# Side-chain replacements in a minibinder against a putative 3-methyladenine DNA glycosylase

The target was a putative 3-methyladenine DNA glycosylase from Bacillota.

Target sequence: MMLDRNFYDRDARIVGQDLIGKIIVRRYDDKIIKVRINETEAYVAEIDKASHAYGNKITPRTKIMFGLPGFTYVYFIYGMYYCMNFVTEKEGTCSAVLIRGAEPVENIELMSLNRYKKTYNGLSKYQIKNLLNGPGKLCKALNISKEHNGTDLIGNEIYVEDDGFSDFIVEKSKRINIDYAEEARDFLWRYTMLKNS

Starting minibinder: MEEKLIKILEFLKEKKPEVFGGLSQDAKEFLAEFFESKIKENGKLTKEDVEELANKSPSEDKELLKELAKALDDEEIKKKLKEVQ

Computed backbone of the complex, before any changes:
């Protein structure tokens, strides 16, 4: 069942937790890719020195985060890779969830080709392990780039489904690479799926 | 080679956290892949290689990448890179 606008029109920390275990569906060129979200991070601009929009600061980079909930915010970083965020909370507030990682559900061959230009059987163990375990890796596997910034998640190209999978626990931890964020670096706004062994 | 390049980037982050503190593990992994590609292609990694990334980057990231390019001139970093190259 596709998640609706009301799902995203909530506190980023709640949305970030609730996105764990959900399925991202990516459609393009008559192809479909499905991945199960296993790692997210929440960003709340008003109080969060790690956010691109800390203090509700509007810049060319951050202005889309002030828009309607349930849209993507995709940005290019370090000249190298894209990160995809889902905008949360009502228009005019600035918060989002970064999608950091996933596991494959459907069409792993296309993910392998997008990531490494090799069939899945041609991948090393290292490449298989690193298929989707980072925000840039995820975007590359799903063929997501700057063209997908501002995509409506209540739509056809990129959306999220709930298939009822719940055999996991959500772990909270500190966010990655925000040591500069002072007290915000200690907020437990990183969410990870822990599967039962 | 990649893991050693990641360790060099970790060293930079520890040495100058006020400059490189924003360098994520994800970014280090992609930078290491980029560095490895340049070393295999050209025999060495140059300051100009990293400046090319800075030129493509959003304005918010350019200063970090320009500082990374400058760091390649540091004698301690040069020594670590020679061990990989």
């Amino acid at each position: 069942m596709m998640l609706d606008r009301n799902f995203y029109d909530r506190d980023a920390r709640i949305v970030g937790q609730d996105l764990i275990g959900k399925i991202i569906v990516r459609r393009y060129d008559d192809k479909i890719i499905k991945v199960r979200i296993n790692e997210t991070e929440a960003y709340v601009a008003e109080i969060d020195k790690a956010s691109h929009a800390y203090g509700n600061k509007i810049t060319p980079r951050t202005k889309i985060m002030f828009g309607l909930p349930g849209f993507t915010y995709v940005y290019f970083i370090y000249g190298m890779y894209y990160c995809m965020n889902f905008v949360t909370e009502k228009e005019g507030t600035c918060s989002a969830v970064l999608i950091r990682g996933a596991e494959p559900v459907e069409n792993i061959e296309l993910m392998s080709l997008n990531r490494y230009k090799k069939t899945y059987n041609g991948l090393s163990k290292y490449q298989i392990k690193n298929l989707l375990n980072g925000p840039g890796k995820l975007c590359k596997a799903l063929n997501i780039s700057k063209e997908h910034n501002g995509t409506d998640l209540i739509g056809n190209e990129i959306y999220v489904e709930d298939d009822g999978f719940s055999d996991f626990i959500v772990e909270k931890s500190k966010r990655i690479n925000i040591d500069y964020a002072e007290e915000a670096r200690d907020f437990l706004w990183r969410y990870t799926m822990l599967k039962n062994s | 080679m990649e893991e050693k390049l990641i360790k060099i980037l970790e060293f930079l982050k520890e040495k100058k956290p006020e400059v490189f503190g924003g360098l994520s593990q994800d970014a280090k992994e992609f930078l290491a892949e980029f560095f490895e590609s340049k070393i295999k292609e050209n025999g060495k990694l140059t300051k100009e290689d990293v400046e090319e990334l800075a030129n493509k980057s959003p304005s918010e990231d350019k200063e970090l990448l320009k500082e990374l390019a400058k760091a390649l001139d540091d004698e301690e970093i040069k020594k670590k890179l020679k061990e990989v190259q």

All structures and outcomes described here came from computation, and no affinity was measured.

## The binder surface around target Tyr78 and Gly79

The first variant was S24T/A27I. Binder Ser24, in a loop, rested on target Asn177, while Ala27, in helix 3, lay against target Tyr78 and hydrogen-bonded through its backbone to Tyr81. Compared with the starting design, the pair was predicted to preserve affinity, and it was not retained. Thr24 and Ile27 still met Asn177 and Tyr78, respectively, but the bond to Tyr81 disappeared, as did a backbone bond from binder Gly22 to Tyr78.

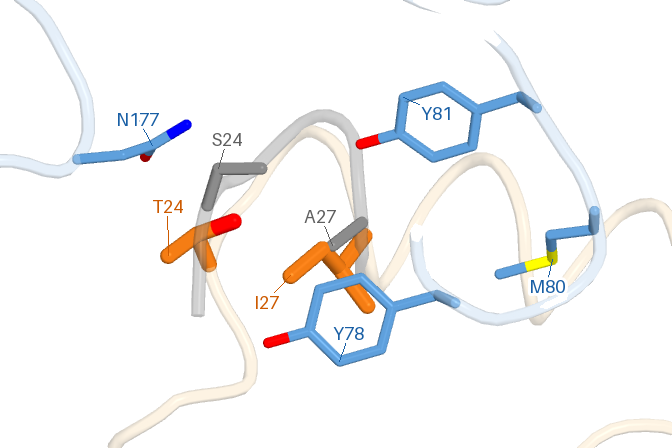
S24T/A27I beside target Tyr78, Met80, Tyr81 and Asn177, with old side chains in gray, new ones in orange and target residues in blue. Only one of the repeated predictions is pictured each time, with dashes for its possible hydrogen bonds; the text follows the consensus of the predictions, so the two can differ.

K56V replaced a helix 4 lysine that only grazed target Phe76 and Gly79. The computed result was a loss in affinity, and the variant could not be placed reliably on the target. Such light contacts did not explain the loss, although valine's low helix propensity may have contributed.

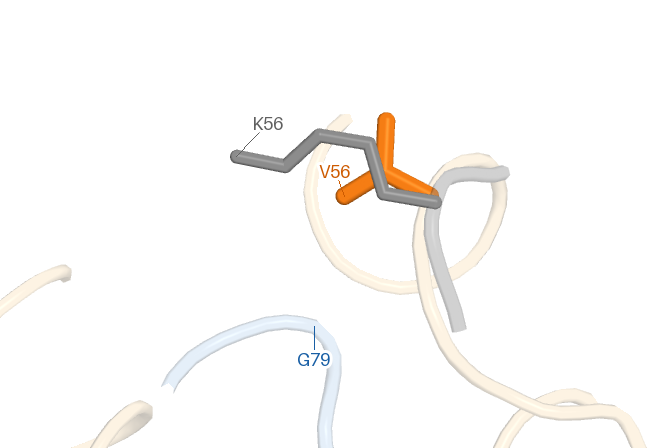
K56V, superposed on the earlier pose, near target Gly79.

S57T/D61F altered the binder's hold on the target backbone. Loop residue Ser57 bonded to the main chain of Gly79, and Asp61, in helix 5, bonded to that of Tyr78 while lying against the residue. The change was predicted to be neutral for binding, and the starting design remained the current lead. The variant's pose was uncertain, so the tie was weak evidence that either residue was dispensable.

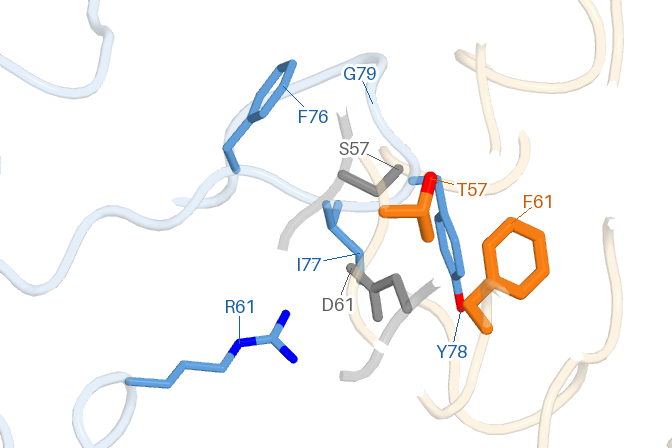
S57T/D61F, superposed on the earlier pose, near target Arg61, Phe76, Tyr78 and Gly79.

D26Y/A27F put aromatic rings into helix 3, where Asp26 formed a salt bridge with target Arg100 and touched Pro135, and Ala27 met Tyr78 and Tyr81. The pair was predicted to reduce affinity relative to the current lead. No dependable pose emerged. Loss of the charge pair and crowding at position 27 were both plausible causes.

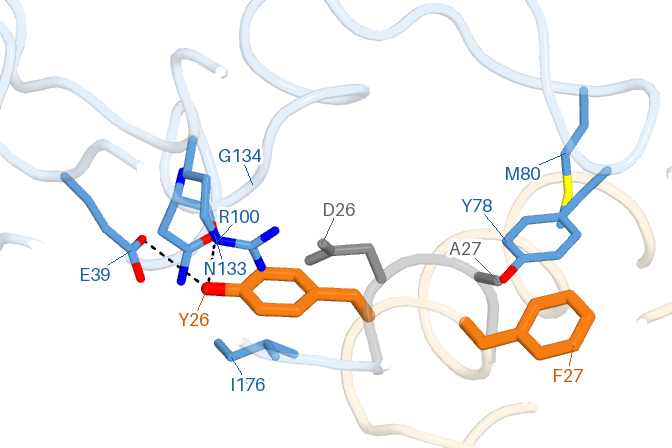
D26Y/A27F near target Tyr78, Met80 and Arg100.

L64R replaced a helix 5 leucine that leaned on target Tyr78. Modelling returned essentially no change in affinity, and the replacement was set aside. Arg64 only brushed the tyrosine. Binder Glu3 and Glu29 gained packing against target Tyr126 and Lys137, respectively, perhaps offsetting the hydrogen bonds lost from Glu2 to Tyr126 and from Gly22 to Tyr78.

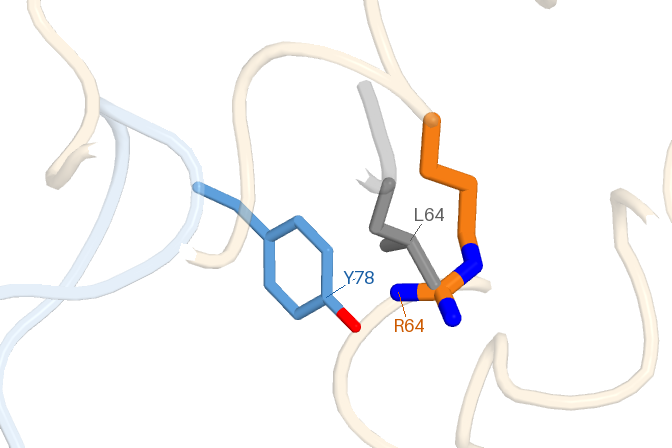
L64R beside target Tyr78.

S57N/L65Y changed the serine bonded to target Gly79 and a helix 5 leucine in contact with Tyr78. It too was computed to be neutral for binding and was not kept. Asn57 lay against Phe76 and Gly79 without the serine's bond, and binder Pro58 left Phe76. Tyr65 touched Tyr78 and bonded to its backbone, which may have compensated.

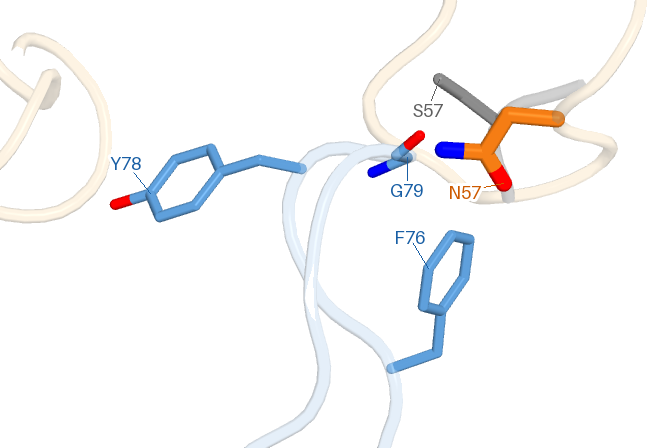
S57N near target Phe76, Tyr78 and Gly79, with the old binder superposed on the new pose.

L23F/L65V involved loop residue Leu23, which scarcely reached target Tyr78, and Leu65, which rested on it. The pair was predicted to enhance affinity and became the current lead. Both Phe23 and Val65 packed against Tyr78, although the hydrogen bonds of binder Glu2 and Gly22 were lost. A closer nonpolar enclosure of the tyrosine was a likely explanation, but neither replacement was tested alone.

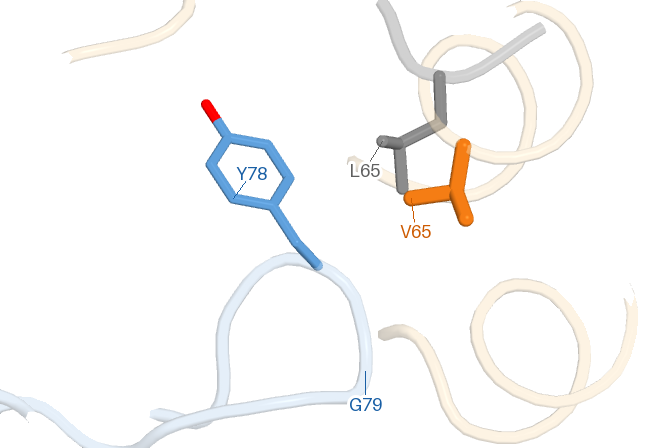
L65V beside target Tyr78 and Gly79.

S57T/L64N changed the serine that bonded to target Gly79 and the leucine that flanked Tyr78. The prediction was a loss in affinity against the new lead. As with the earlier Thr57 variant, the pose was unresolved. Branching may have hindered the approach to the target backbone, or the short, polar Asn64 may have covered Tyr78 poorly.

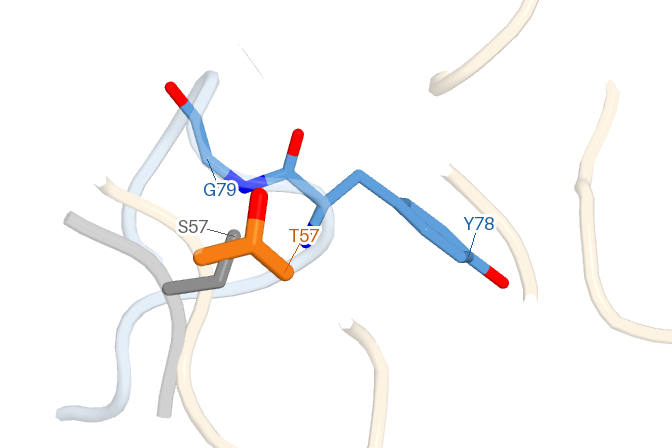
S57T near target Tyr78 and Gly79.

## Helix 6 and the face formed by helices 3 to 5

K80L replaced a lysine in binder helix 6 that had no persistent contact with the target. It was predicted to stabilize binding and was carried forward. Leu80 also stayed clear of the target, while packing diminished between binder Glu2 and target Tyr126 and between binder Leu64 and target Tyr78. The contacts did not account for the gain, which may have arisen within the binder's own fold.

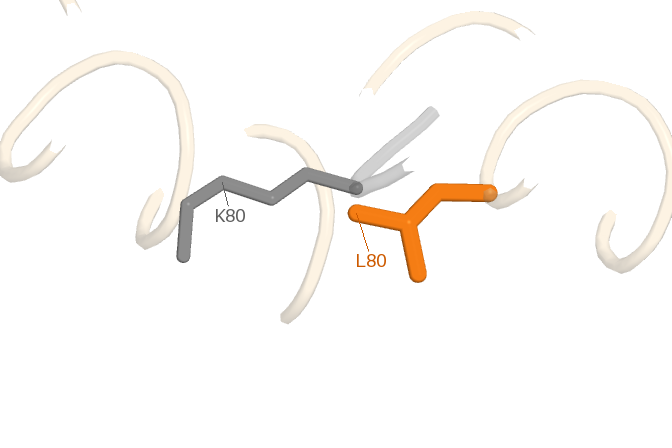
K80L, with no target residue close enough to be drawn.

A27R introduced a long, charged side chain where the binder's alanine lay against target Tyr78 and Tyr81 and made a backbone bond to the latter. Compared with the current lead, it was predicted to reduce affinity sharply. No reliable pose was found. The space between the tyrosines probably could not accommodate arginine's length and charge, even though isoleucine had been tolerated.

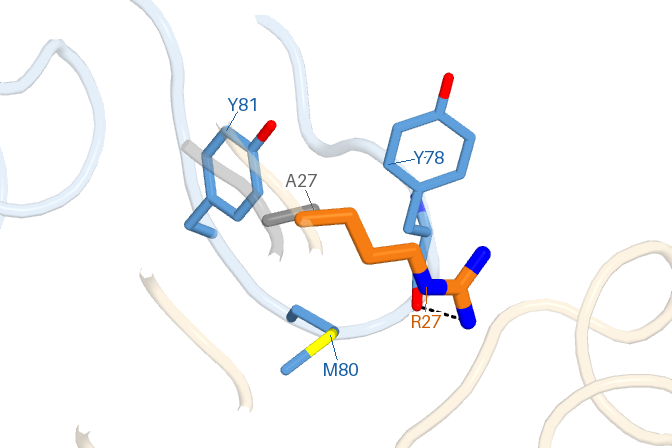
A27R among target Tyr78, Met80 and Tyr81.

D61Q lengthened and neutralized the binder aspartate that touched target Tyr78 and bonded to its backbone. The computed outcome was a large loss in affinity, with an uncertain pose. Glutamine can also form hydrogen bonds, so aspartate's reach or charge probably mattered. The earlier Phe61 variant had tied with a weaker lead, but had likewise lacked a settled pose.

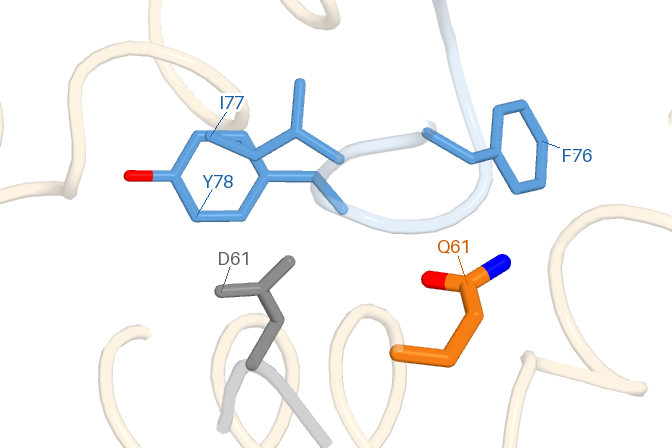
D61Q, superposed on the earlier pose, near target Phe76, Ile77 and Tyr78.

K56F/V65Q replaced the lysine skirting target Phe76 and Gly79 and the valine resting on Tyr78. It was predicted to be strongly destabilizing for binding, and its placement was doubtful. Gln65 may have weakened the nonpolar surroundings of Tyr78, but Lys56 had already proved sensitive to replacement, so either change could have been responsible.

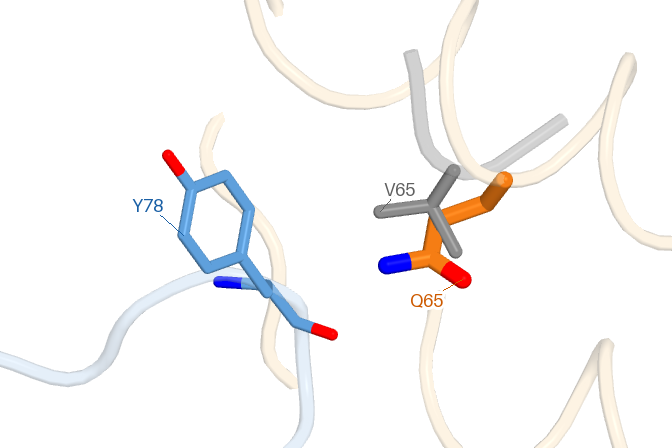
V65Q, superposed on the earlier pose, beside target Tyr78.

## The region facing target Tyr81, Gly136 and Lys137

F30V/D61Y changed the helix 3 phenylalanine that spanned target Tyr81, Gly136 and Lys137, together with the aspartate bonded to Tyr78. The pair was predicted to lower affinity far below that of the current lead. Val30 reached only Tyr81, and Tyr61 lay on Ile77 and Tyr78 without the backbone bond. Binder Ala27 also lost its hold on Tyr81. Restored contacts from binder Glu2, Gly22 and Leu64 apparently could not make up for these losses.

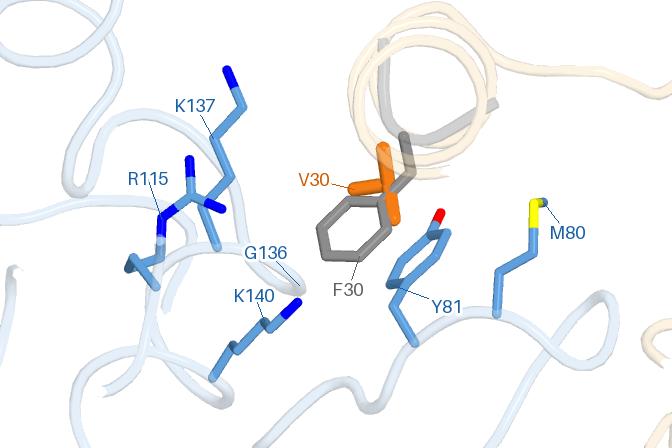
F30V near target Tyr81, Gly136 and Lys137.

F30E/L64K replaced the same phenylalanine and Leu64, which by then only skimmed target Tyr78. Modelling gave a gain in affinity, and the variant became the current lead. Glu30 kept contact with Tyr81 and Gly136 and bonded to the backbone of Lys137, while Lys64 packed on Tyr78 and hydrogen-bonded to it. Each offered an aliphatic stem with a polar tip, though their contributions were not separated. Together they seemed to outweigh the loss of Ala27's backbone bond and a close approach of binder Lys40 to the similarly charged target Lys118.

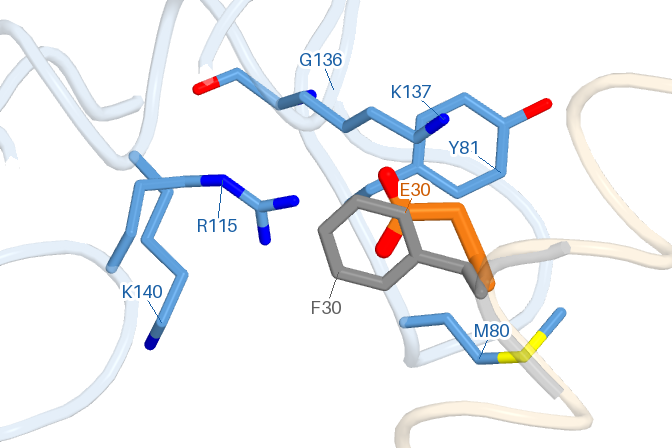
F30E near target Tyr81, Arg115, Gly136 and Lys137.

K28M replaced a helix 3 lysine that made no lasting contact with the target. It was predicted to stabilize binding and was retained. Met28 made no lasting contact either, so the interface offered no explanation. Better support for helix 3 within the binder was one possibility.

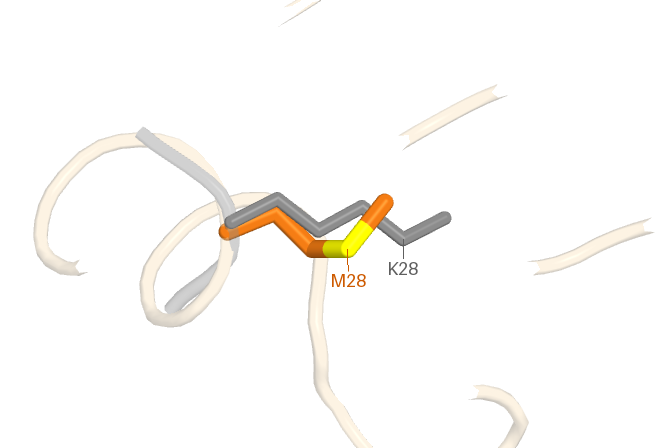
K28M, with no target residue near enough to be shown.

## Contacts from target Arg61 to Tyr81

L53F/K56E altered helix 4, where Leu53 rested on target Met80 and Lys56 lay at the edge of Phe76 and Gly79. The pair was predicted to reduce affinity greatly relative to the current lead. Phe53 touched Gly79 as well as Met80, and Glu56 remained peripheral. However, binder Ala27 lost its packing on Tyr81, and Ser57 its packing on Tyr78. The larger ring may have displaced these neighbors, although every variant lacking Lys56 had fared poorly.

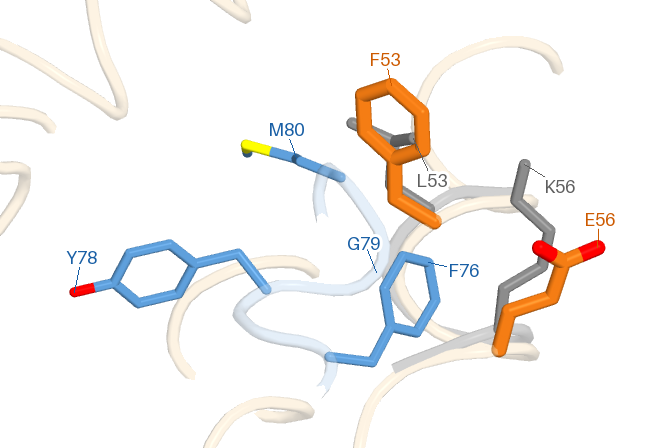
L53F/K56E near target Phe76, Tyr78, Gly79 and Met80.

A27N/E60D changed the alanine set against target Tyr78 and Tyr81 and shortened helix 5 residue Glu60, which formed a salt bridge with target Arg61. The computed result was a loss in affinity. Asn27 stayed on Tyr78 and traded packing on Tyr81 for a hydrogen bond, while Asp60 hardly reached Arg61. Hydrogen bonds gained from binder Glu2 to Tyr126 and from Lys64 to Tyr78 apparently did not repay the lost salt bridge and packing.

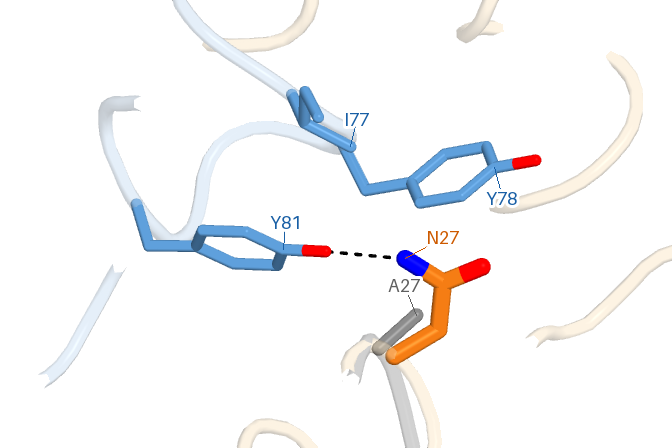
A27N beside target Ile77, Tyr78 and Tyr81.

E30Y/S57L replaced Glu30, which touched target Tyr81 and Gly136 and bonded to the Lys137 backbone, and Ser57, which now lay on Tyr78 and bonded to the backbone of both Tyr78 and Gly79. It was predicted to be strongly destabilizing for binding. No trustworthy pose was obtained. Removing polar anchors at both sites was a likely cause, since an aromatic ring had previously been accommodated at position 30.

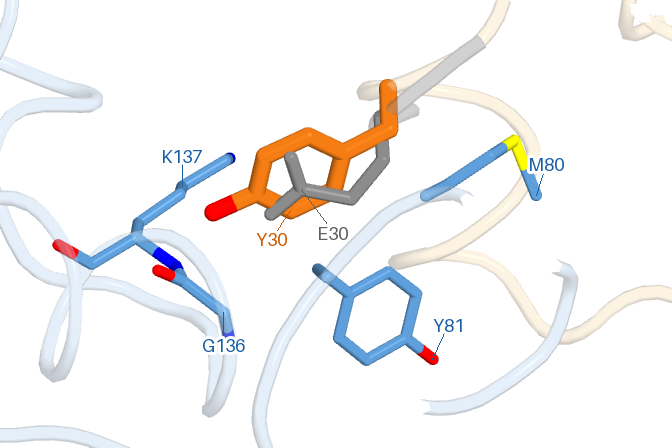
E30Y near target Met80, Tyr81, Gly136 and Lys137.

## What the predictions favored at this interface

The best design carried L23F/K28M/F30E/L64K/L65V/K80L. It was predicted to bind far better than the starting design, and its interface was modelled with confidence.

Final minibinder: MEEKLIKILEFLKEKKPEVFGGFSQDAMEELAEFFESKIKENGKLTKEDVEELANKSPSEDKEKVKELAKALDDEEIKKLLKEVQ

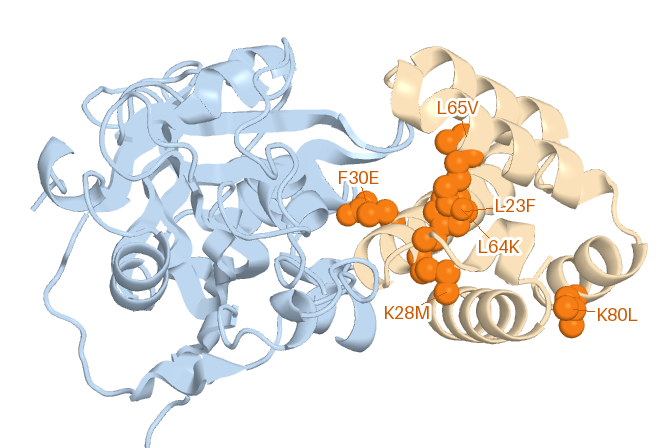
The final complex, with the target in pale blue, the binder in pale orange and side chains that differ from the start as orange spheres.

The predictions favored a binder built around target Tyr78. Phe23, Ala27, Val65 and the stem of Lys64 supplied nonpolar contact, while the short, polar Ser57 and Asp61 bonded to the backbone of the Tyr78–Gly79 loop. Beside them, binder Leu31 and Leu53 covered target Met80, and Pro58 met Phe76. Position 30 did best in a variant with glutamate, which could lie on Tyr81 and Gly136 and still reach the Lys137 backbone.

Acidic side chains suited the surrounding positive charges. Binder Asp26, Glu29, Glu33 and Glu60 paired with target Arg100, Lys137, Arg115 and Arg61, respectively, although none was tested alone. Away from the interface, the models preferred methionine at binder position 28 and leucine at 80 to lysine.

The clearest changes to avoid, each predicted to weaken binding on its own, were arginine at 27, glutamine at 61 and valine at 56. Paired replacements also argued, less directly, against bulky residues at 53 and 57, glutamine at 65, valine at 30, and removing or shortening the acids at 26 and 60.